# Editing a minibinder for acyl carrier protein

The target is acyl carrier protein from Cytobacillus.

Target sequence: MDKKCISKKIDAVIKKELNLNDDFVLNHENNFVETLGLDSLMLVNLLVAFENDPLLQLNIAGLTYEDLENINTLTDYVLNQSKRS

Starting binder: SEEEEEEYRKALRDALLQVKEVLEEVYEENDGKLSRRVRKKLFRLFLKWLFKAIRIIKEGAREGKSLEEIKEEVEEAVEEVEEEIKEVVEAENQ

All structures and effects on binding here are a model's predictions, not measurements.

## The interface around target D39 to N45

Problem 1: Do the binder edits R13->Y and K20->Y weaken or strengthen predicted binding?

Solution: They weaken it greatly compared with the reference, meaning the best design so far, here the starting binder. On binder helix 1, Y13 still meets target E51 and adds V48, while Y20 keeps the hydrogen bond to target N45 and reaches L41. Despite this wider reach, the binder gives up two positive charges, and its E24 loses target L41. Either change could contribute.

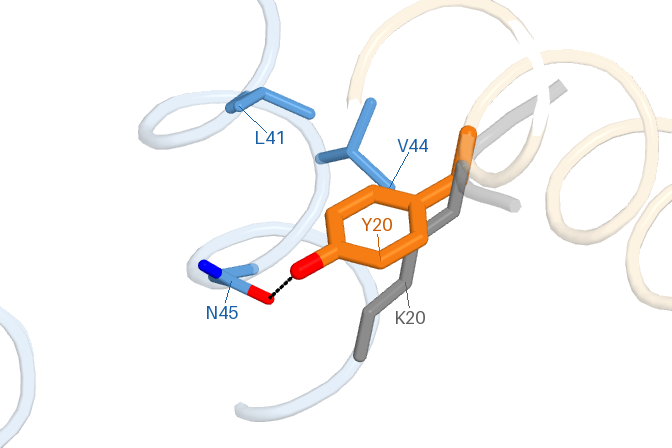
K20->Y beside target L41, V44 and N45, with the old side chain gray, the new one orange and target residues blue. These views use one predicted model apiece and draw its polar contacts as dashes; some don't hold up in repeat predictions, and the text doesn't count them.

Problem 2: Do Y27->F and F46->R give the target a stronger predicted partner than the reference?

Solution: No, a far weaker one. The model cannot place this binder reliably. In the reference, binder F46 on helix 2 rests against target S40, L43, V44 and L47, a mostly hydrophobic patch where a charge would probably be costly. Binder F27 also lacks the hydroxyl that lets tyrosine bond to target D39.

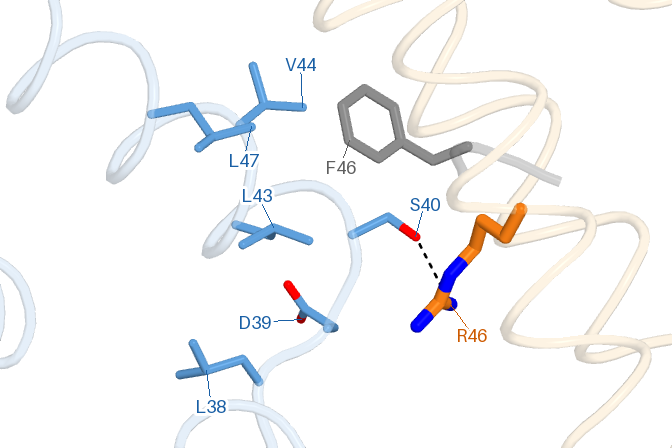
F46->R with target S40, L43, V44 and L47.

Problem 3: How does predicted affinity change with K20->E and Y27->H?

Solution: It falls sharply. Binder E20 stays against target V44 but loses the hydrogen bond to N45. The smaller H27 only grazes target D39 and L41, and the bond to D39 disappears. Both edits remove interactions, so either could explain the drop.

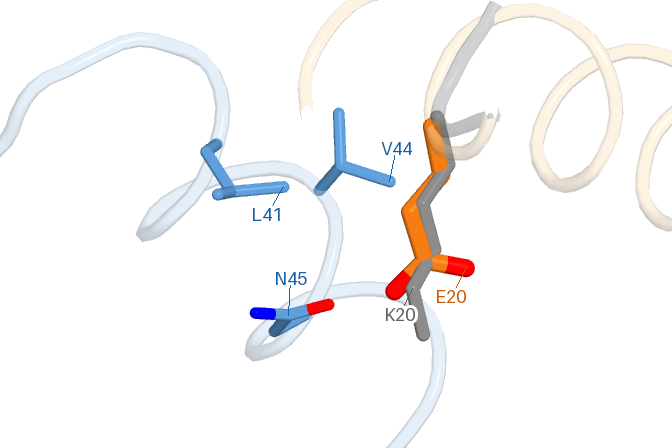
K20->E near target L41, V44 and N45.

## Target N59 to L68 and the neighboring surface

Problem 4: Is modelled binding weakened or strengthened by R9->A and L12->V?

Solution: It is weakened. Binder R9 lies against target N59, which alanine can hardly reach. Binder V12 still meets target I60 and A61, but with a shorter side chain. Trimming both residues probably loosens the fit at this end of helix 1.

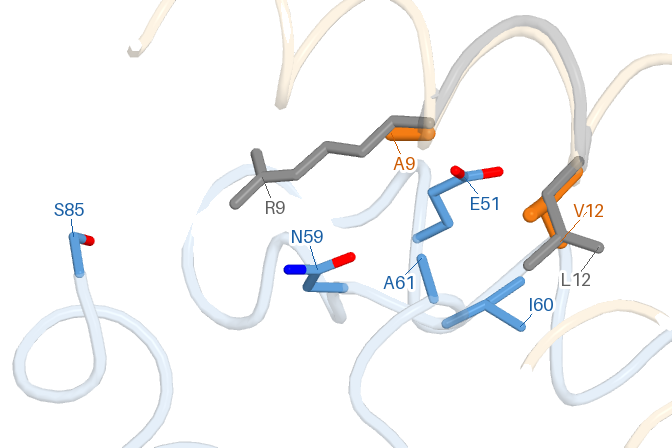
R9->A and L12->V with target E51, N59, I60 and A61.

Problem 5: Is a binder with R39->N and I54->F expected to be a stronger partner?

Solution: No, a much weaker one. It has no dependable bound arrangement to inspect. In the reference, binder I54 sits against target A61, where a phenyl ring may be too bulky. Binder R39 only brushes target D39, though removing its charge could still cost some attraction.

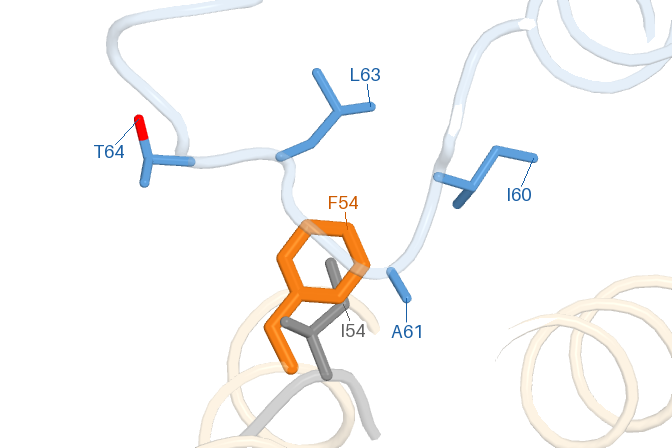
I54->F beside target I60, A61, L63 and T64.

Problem 6: What happens to predicted affinity with R9->Y and F43->S?

Solution: It holds steady, so neither edit is kept. Binder Y9 hydrogen bonds to target E51 and spreads over N59, I60, A61 and R84. Binder S43 trades the ring's contacts with target V33, L38, D39 and L43 for hydrogen bonds to the backbone of L38 and S40. Gains and losses may be cancelling.

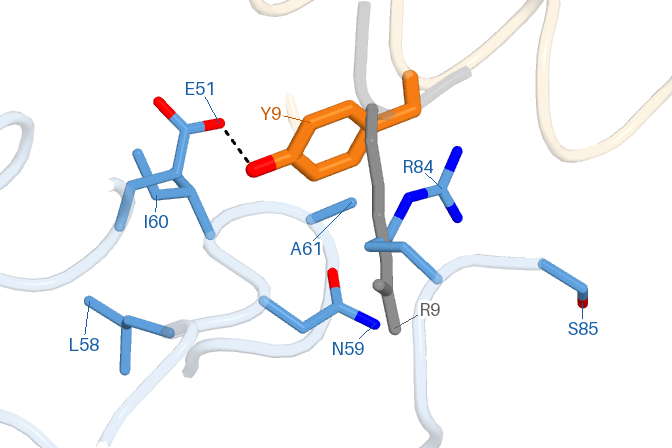
R9->Y among target E51, N59, I60, A61 and R84.

Problem 7: Do L47->Q and F51->R weaken or strengthen computed binding?

Solution: They weaken it severely, and the binder's placement becomes uncertain. In the reference, binder F51 nestles among target L63, T64, Y65 and L68, while binder L47 skims target L43 and Y65. Polar replacements are probably a poor match here, because they must shed water to cover a largely nonpolar surface.

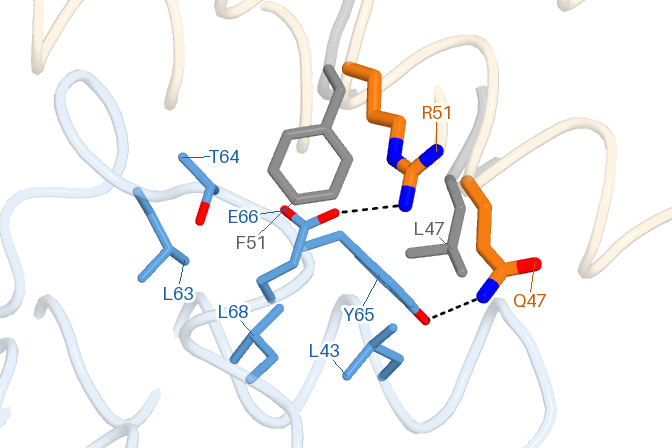
F51->R and L47->Q with target L43, L63, T64, Y65 and L68.

## Along binder helices 1 and 2

Problem 8: Do L12->M and K20->R make a stronger predicted partner than the reference?

Solution: Yes, a stronger one, and both edits enter the reference. Flexible M12 keeps leucine's contacts with target I60 and A61. Binder R20 preserves the positive charge, the contact with target V44 and the bond to N45, and its longer side chain also reaches V48. Elsewhere, binder L50 meets target L47, and binder K58 gains hydrogen bonds to the backbone of target G62 and L63. The credit belongs to the pair of edits.

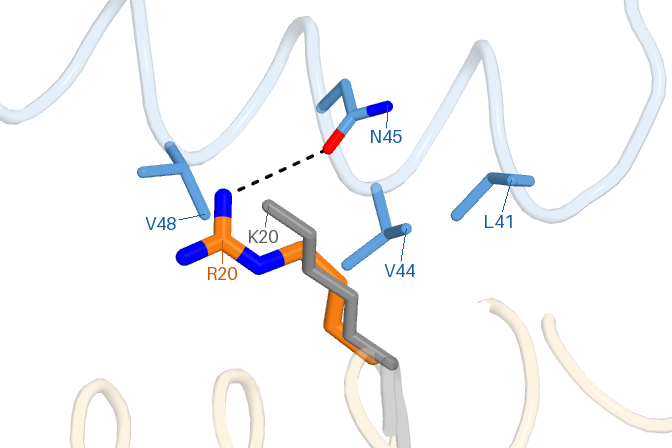
K20->R alongside target L41, V44, N45 and V48.

Problem 9: How does predicted affinity respond to L47->K and K86->D?

Solution: It stays about level, and the reference stands. Binder L47 only brushes target L43, whereas K47 leans on target Y65, perhaps using the nonpolar stem of lysine. Binder position 86, on helix 3, has no lasting target contact in either form.

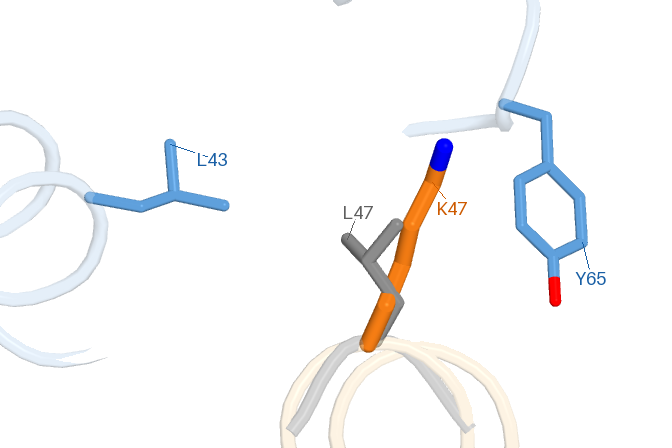
L47->K near target L43 and Y65.

Problem 10: Do Y8->I and Y27->W weaken or strengthen predicted binding?

Solution: Neither; it is steady, and the edits are dropped. Binder position 8 remains at the fringe of target A61. Binder W27 covers target D39 and L41 without tyrosine's hydrogen bond, which suggests that a large ring can serve here even without that bond.

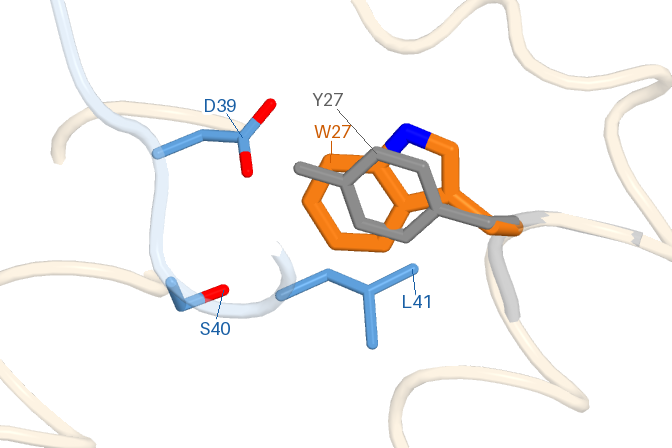
Y27->W beside target D39, S40 and L41.

Problem 11: Does the target get a stronger modelled partner from F43->L and R62->E?

Solution: Yes, and this design becomes the reference. Binder L43 keeps only target V33, letting go of target L38, D39 and L43. Meanwhile binder L47 settles against target L43 and binder I54 reaches target L63, although binder R20 and L50 lose target V48 and L47, respectively. A smaller residue at 43 may let helix 2 seat better. Binder position 62 has no stable contact before or after, but its charge reversal could also contribute.

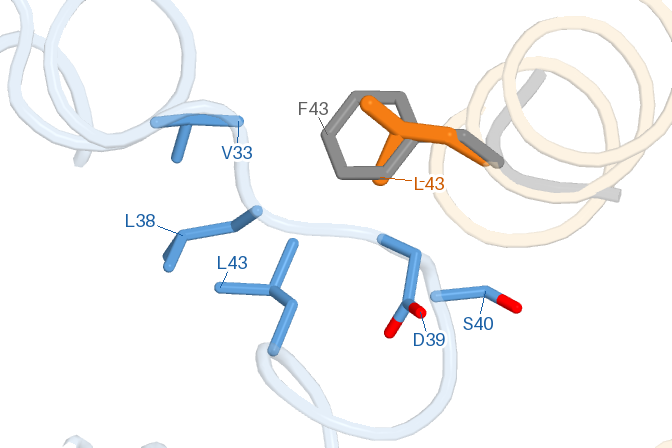
F43->L with target V33, L38, D39 and L43.

Problem 12: What do K40->P and L47->K do to predicted affinity?

Solution: They leave it about the same and are not kept. Binder K47 holds on to target L43 and adds Y65, so lysine again seems acceptable here. Proline often disrupts helices, yet at binder position 40, which has no steady hold on the target, it shows no clear cost in this pair.

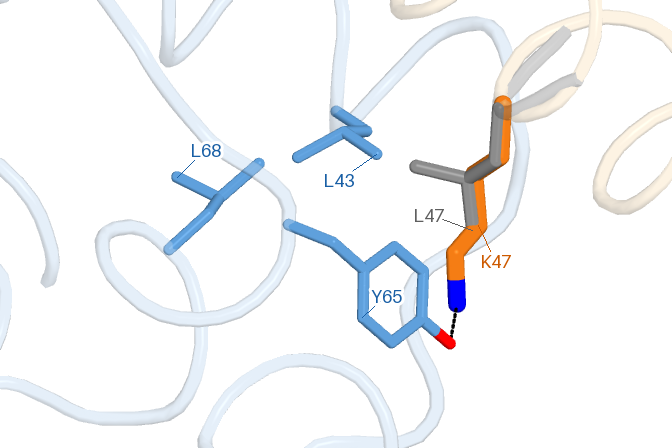
L47->K with target L43, Y65 and L68.

Problem 13: Is computed binding weaker or stronger after L43->R and I54->L?

Solution: Weaker. Binder R43 keeps target V33 and adds hydrogen bonds to the backbone of V33 and L38, while binder L54 still meets target A61 and L63. However, binder F51 loses target L63, and binder K58 loses its grip on target G62. The new bonds may come at the price of a poorer fit farther along helix 2.

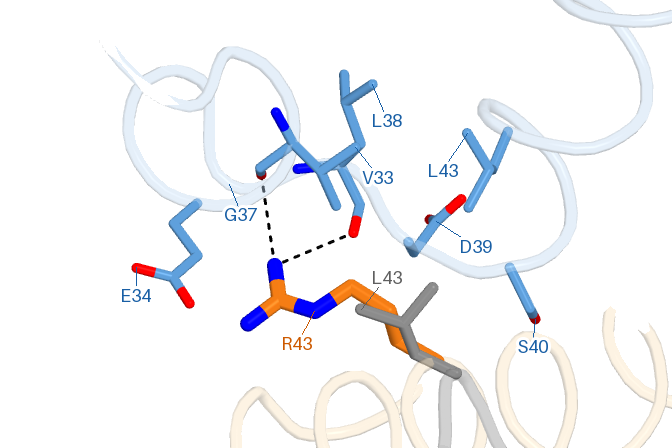
L43->R near target V33, L38 and D39.

## Binder positions outside the contact surface

Problem 14: Do A11->I and V88->A give the target a stronger predicted partner?

Solution: No, an equivalent one, so the reference is unchanged. One edit adds bulk to helix 1 and the other removes it from helix 3, but neither site consistently touches the target.

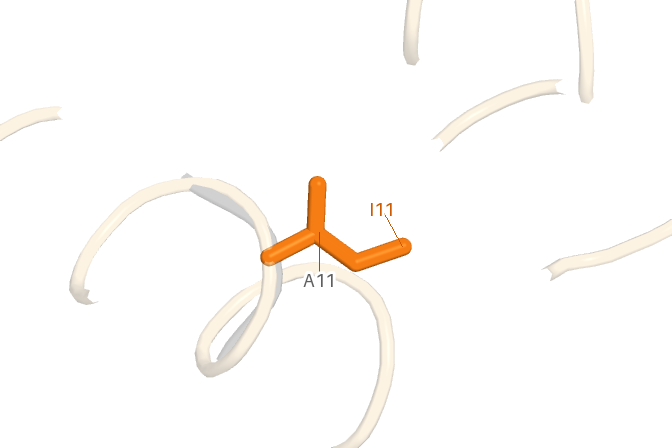
A11->I, with no target residue close enough to draw.

Problem 15: How does predicted affinity change with E75->Q and K86->D?

Solution: It holds steady, and the edits are set aside. Both alter charge on helix 3 without engaging the target. Elsewhere, binder R20 picks up target V48 and binder Y27 loses its bond to target D39, with no clear net effect.

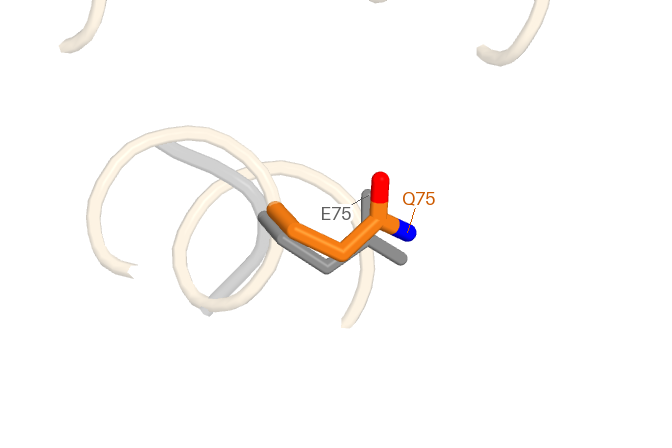
E75->Q, with no target residue near enough to show.

Problem 16: Do A11->I and E82->K weaken or strengthen modelled binding?

Solution: Neither, so the reference stays. Binder I11 again finds no lasting partner on the target. The charge reversal at binder position 82 is also off the interface, which probably explains why it is tolerated.

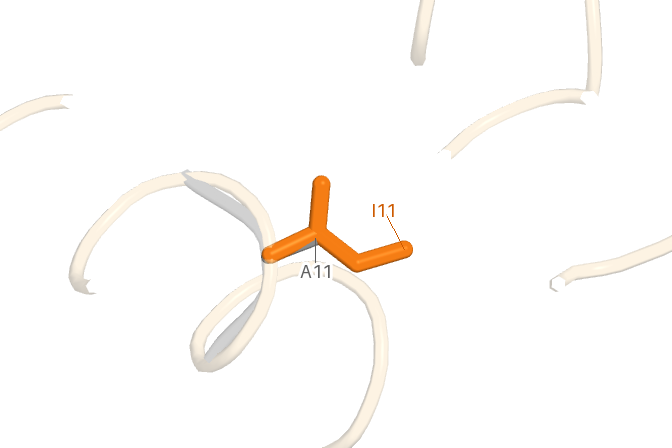
A11->I, without any target residue in drawing range.

Problem 17: Are E2->K and E75->Q expected to make a stronger partner?

Solution: No, a comparable one, and neither is carried forward. Together they make the binder less negative, but neither position forms a persistent target contact. Charge at these sites appears to matter little.

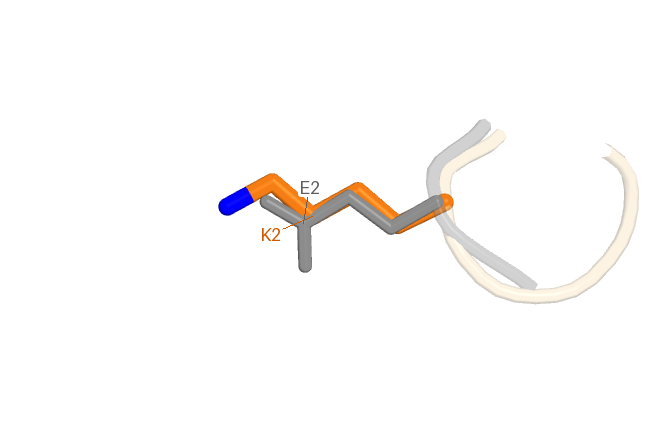
E2->K, with the target too distant to be drawn.

## Binder residues facing target V33, L41 and I60

Problem 18: What change in predicted affinity follows M12->I and L43->F?

Solution: It falls. Binder F43 regains target L38, D39 and L43, while binder I54 loses target L63, reversing part of trial 11. That fits the idea that the ring hinders the seating of helix 2. Binder I12 still meets target I60 and A61, but its stiffer, branched shape could share the blame.

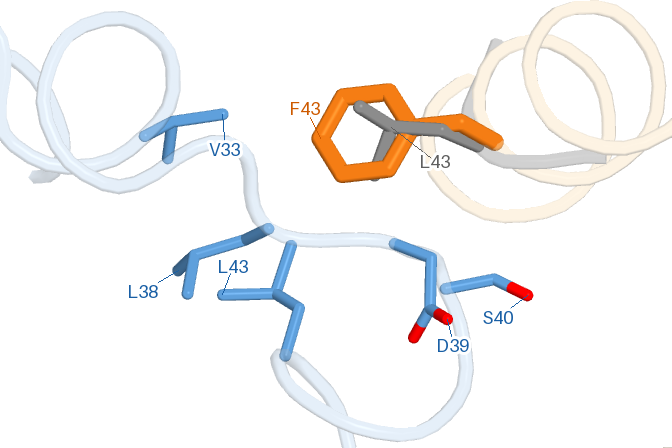
L43->F among target V33, L38, D39 and L43.

Problem 19: Do E24->Y and L42->Q weaken or strengthen predicted binding?

Solution: Neither; it is about the same, and the reference is retained. Binder Y24 rests on target L41 as glutamate does, and binder position 42 still only grazes target S40. Binder Y27 loses target D39 without an evident penalty, again suggesting that its hydrogen bond is dispensable.

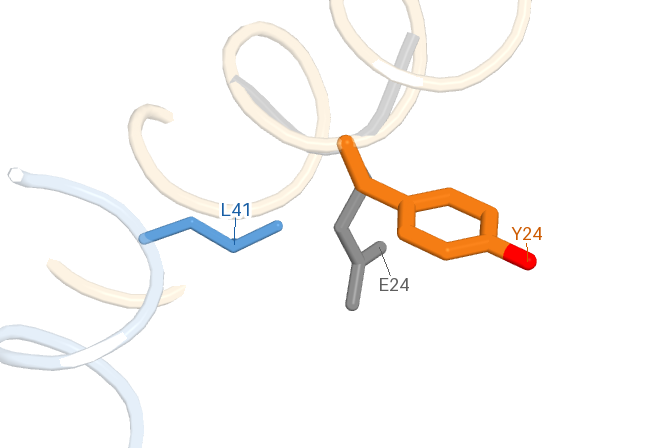
E24->Y beside target L41.

## The whole interface

The best design comes from trial 11. It carries L12->M, K20->R, F43->L and R62->E, has a confidently modelled interface, and is predicted to bind far better than the start.

Final binder: SEEEEEEYRKAMRDALLQVREVLEEVYEENDGKLSRRVRKKLLRLFLKWLFKAIRIIKEGAEEGKSLEEIKEEVEEAVEEVEEEIKEVVEAENQ

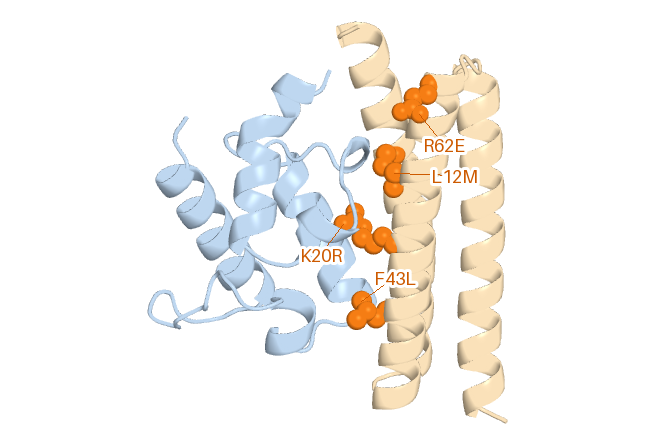
The final complex, with the target pale blue, the binder pale orange and side chains that differ from the start as orange spheres.

Because every trial pairs two edits, preferences at single positions are inferences. On binder helix 2, the predictions favor hydrophobic side chains: F46 against target L43, V44 and L47, F51 among target L63, Y65 and L68, and I54 beside target A61 and L63. Flanking these, they favor a medium-sized leucine at binder position 43, facing target V33, and retain binder K58, which bonds to the target backbone.

On binder helix 1, they favor flexible methionine at 12, over target I60 and A61, and a long, positive hydrogen bond donor at 20, by target V44 and N45. A large aromatic, tyrosine or tryptophan, suits binder position 27, next to target D39 and L41. In the final model, binder R9 lies along target N59 and binder R13 forms a salt bridge with target E51.

The predictions argue against designs that put arginine at binder position 46 or 51, enlarge 54 to phenylalanine, remove the positive charge at 20, or shorten both 9 and 12. Trials confined to sites off the interface bring no predicted gain. An edit that adds contacts is not necessarily an improvement either, so check what the rest of the binder gives up to accommodate it.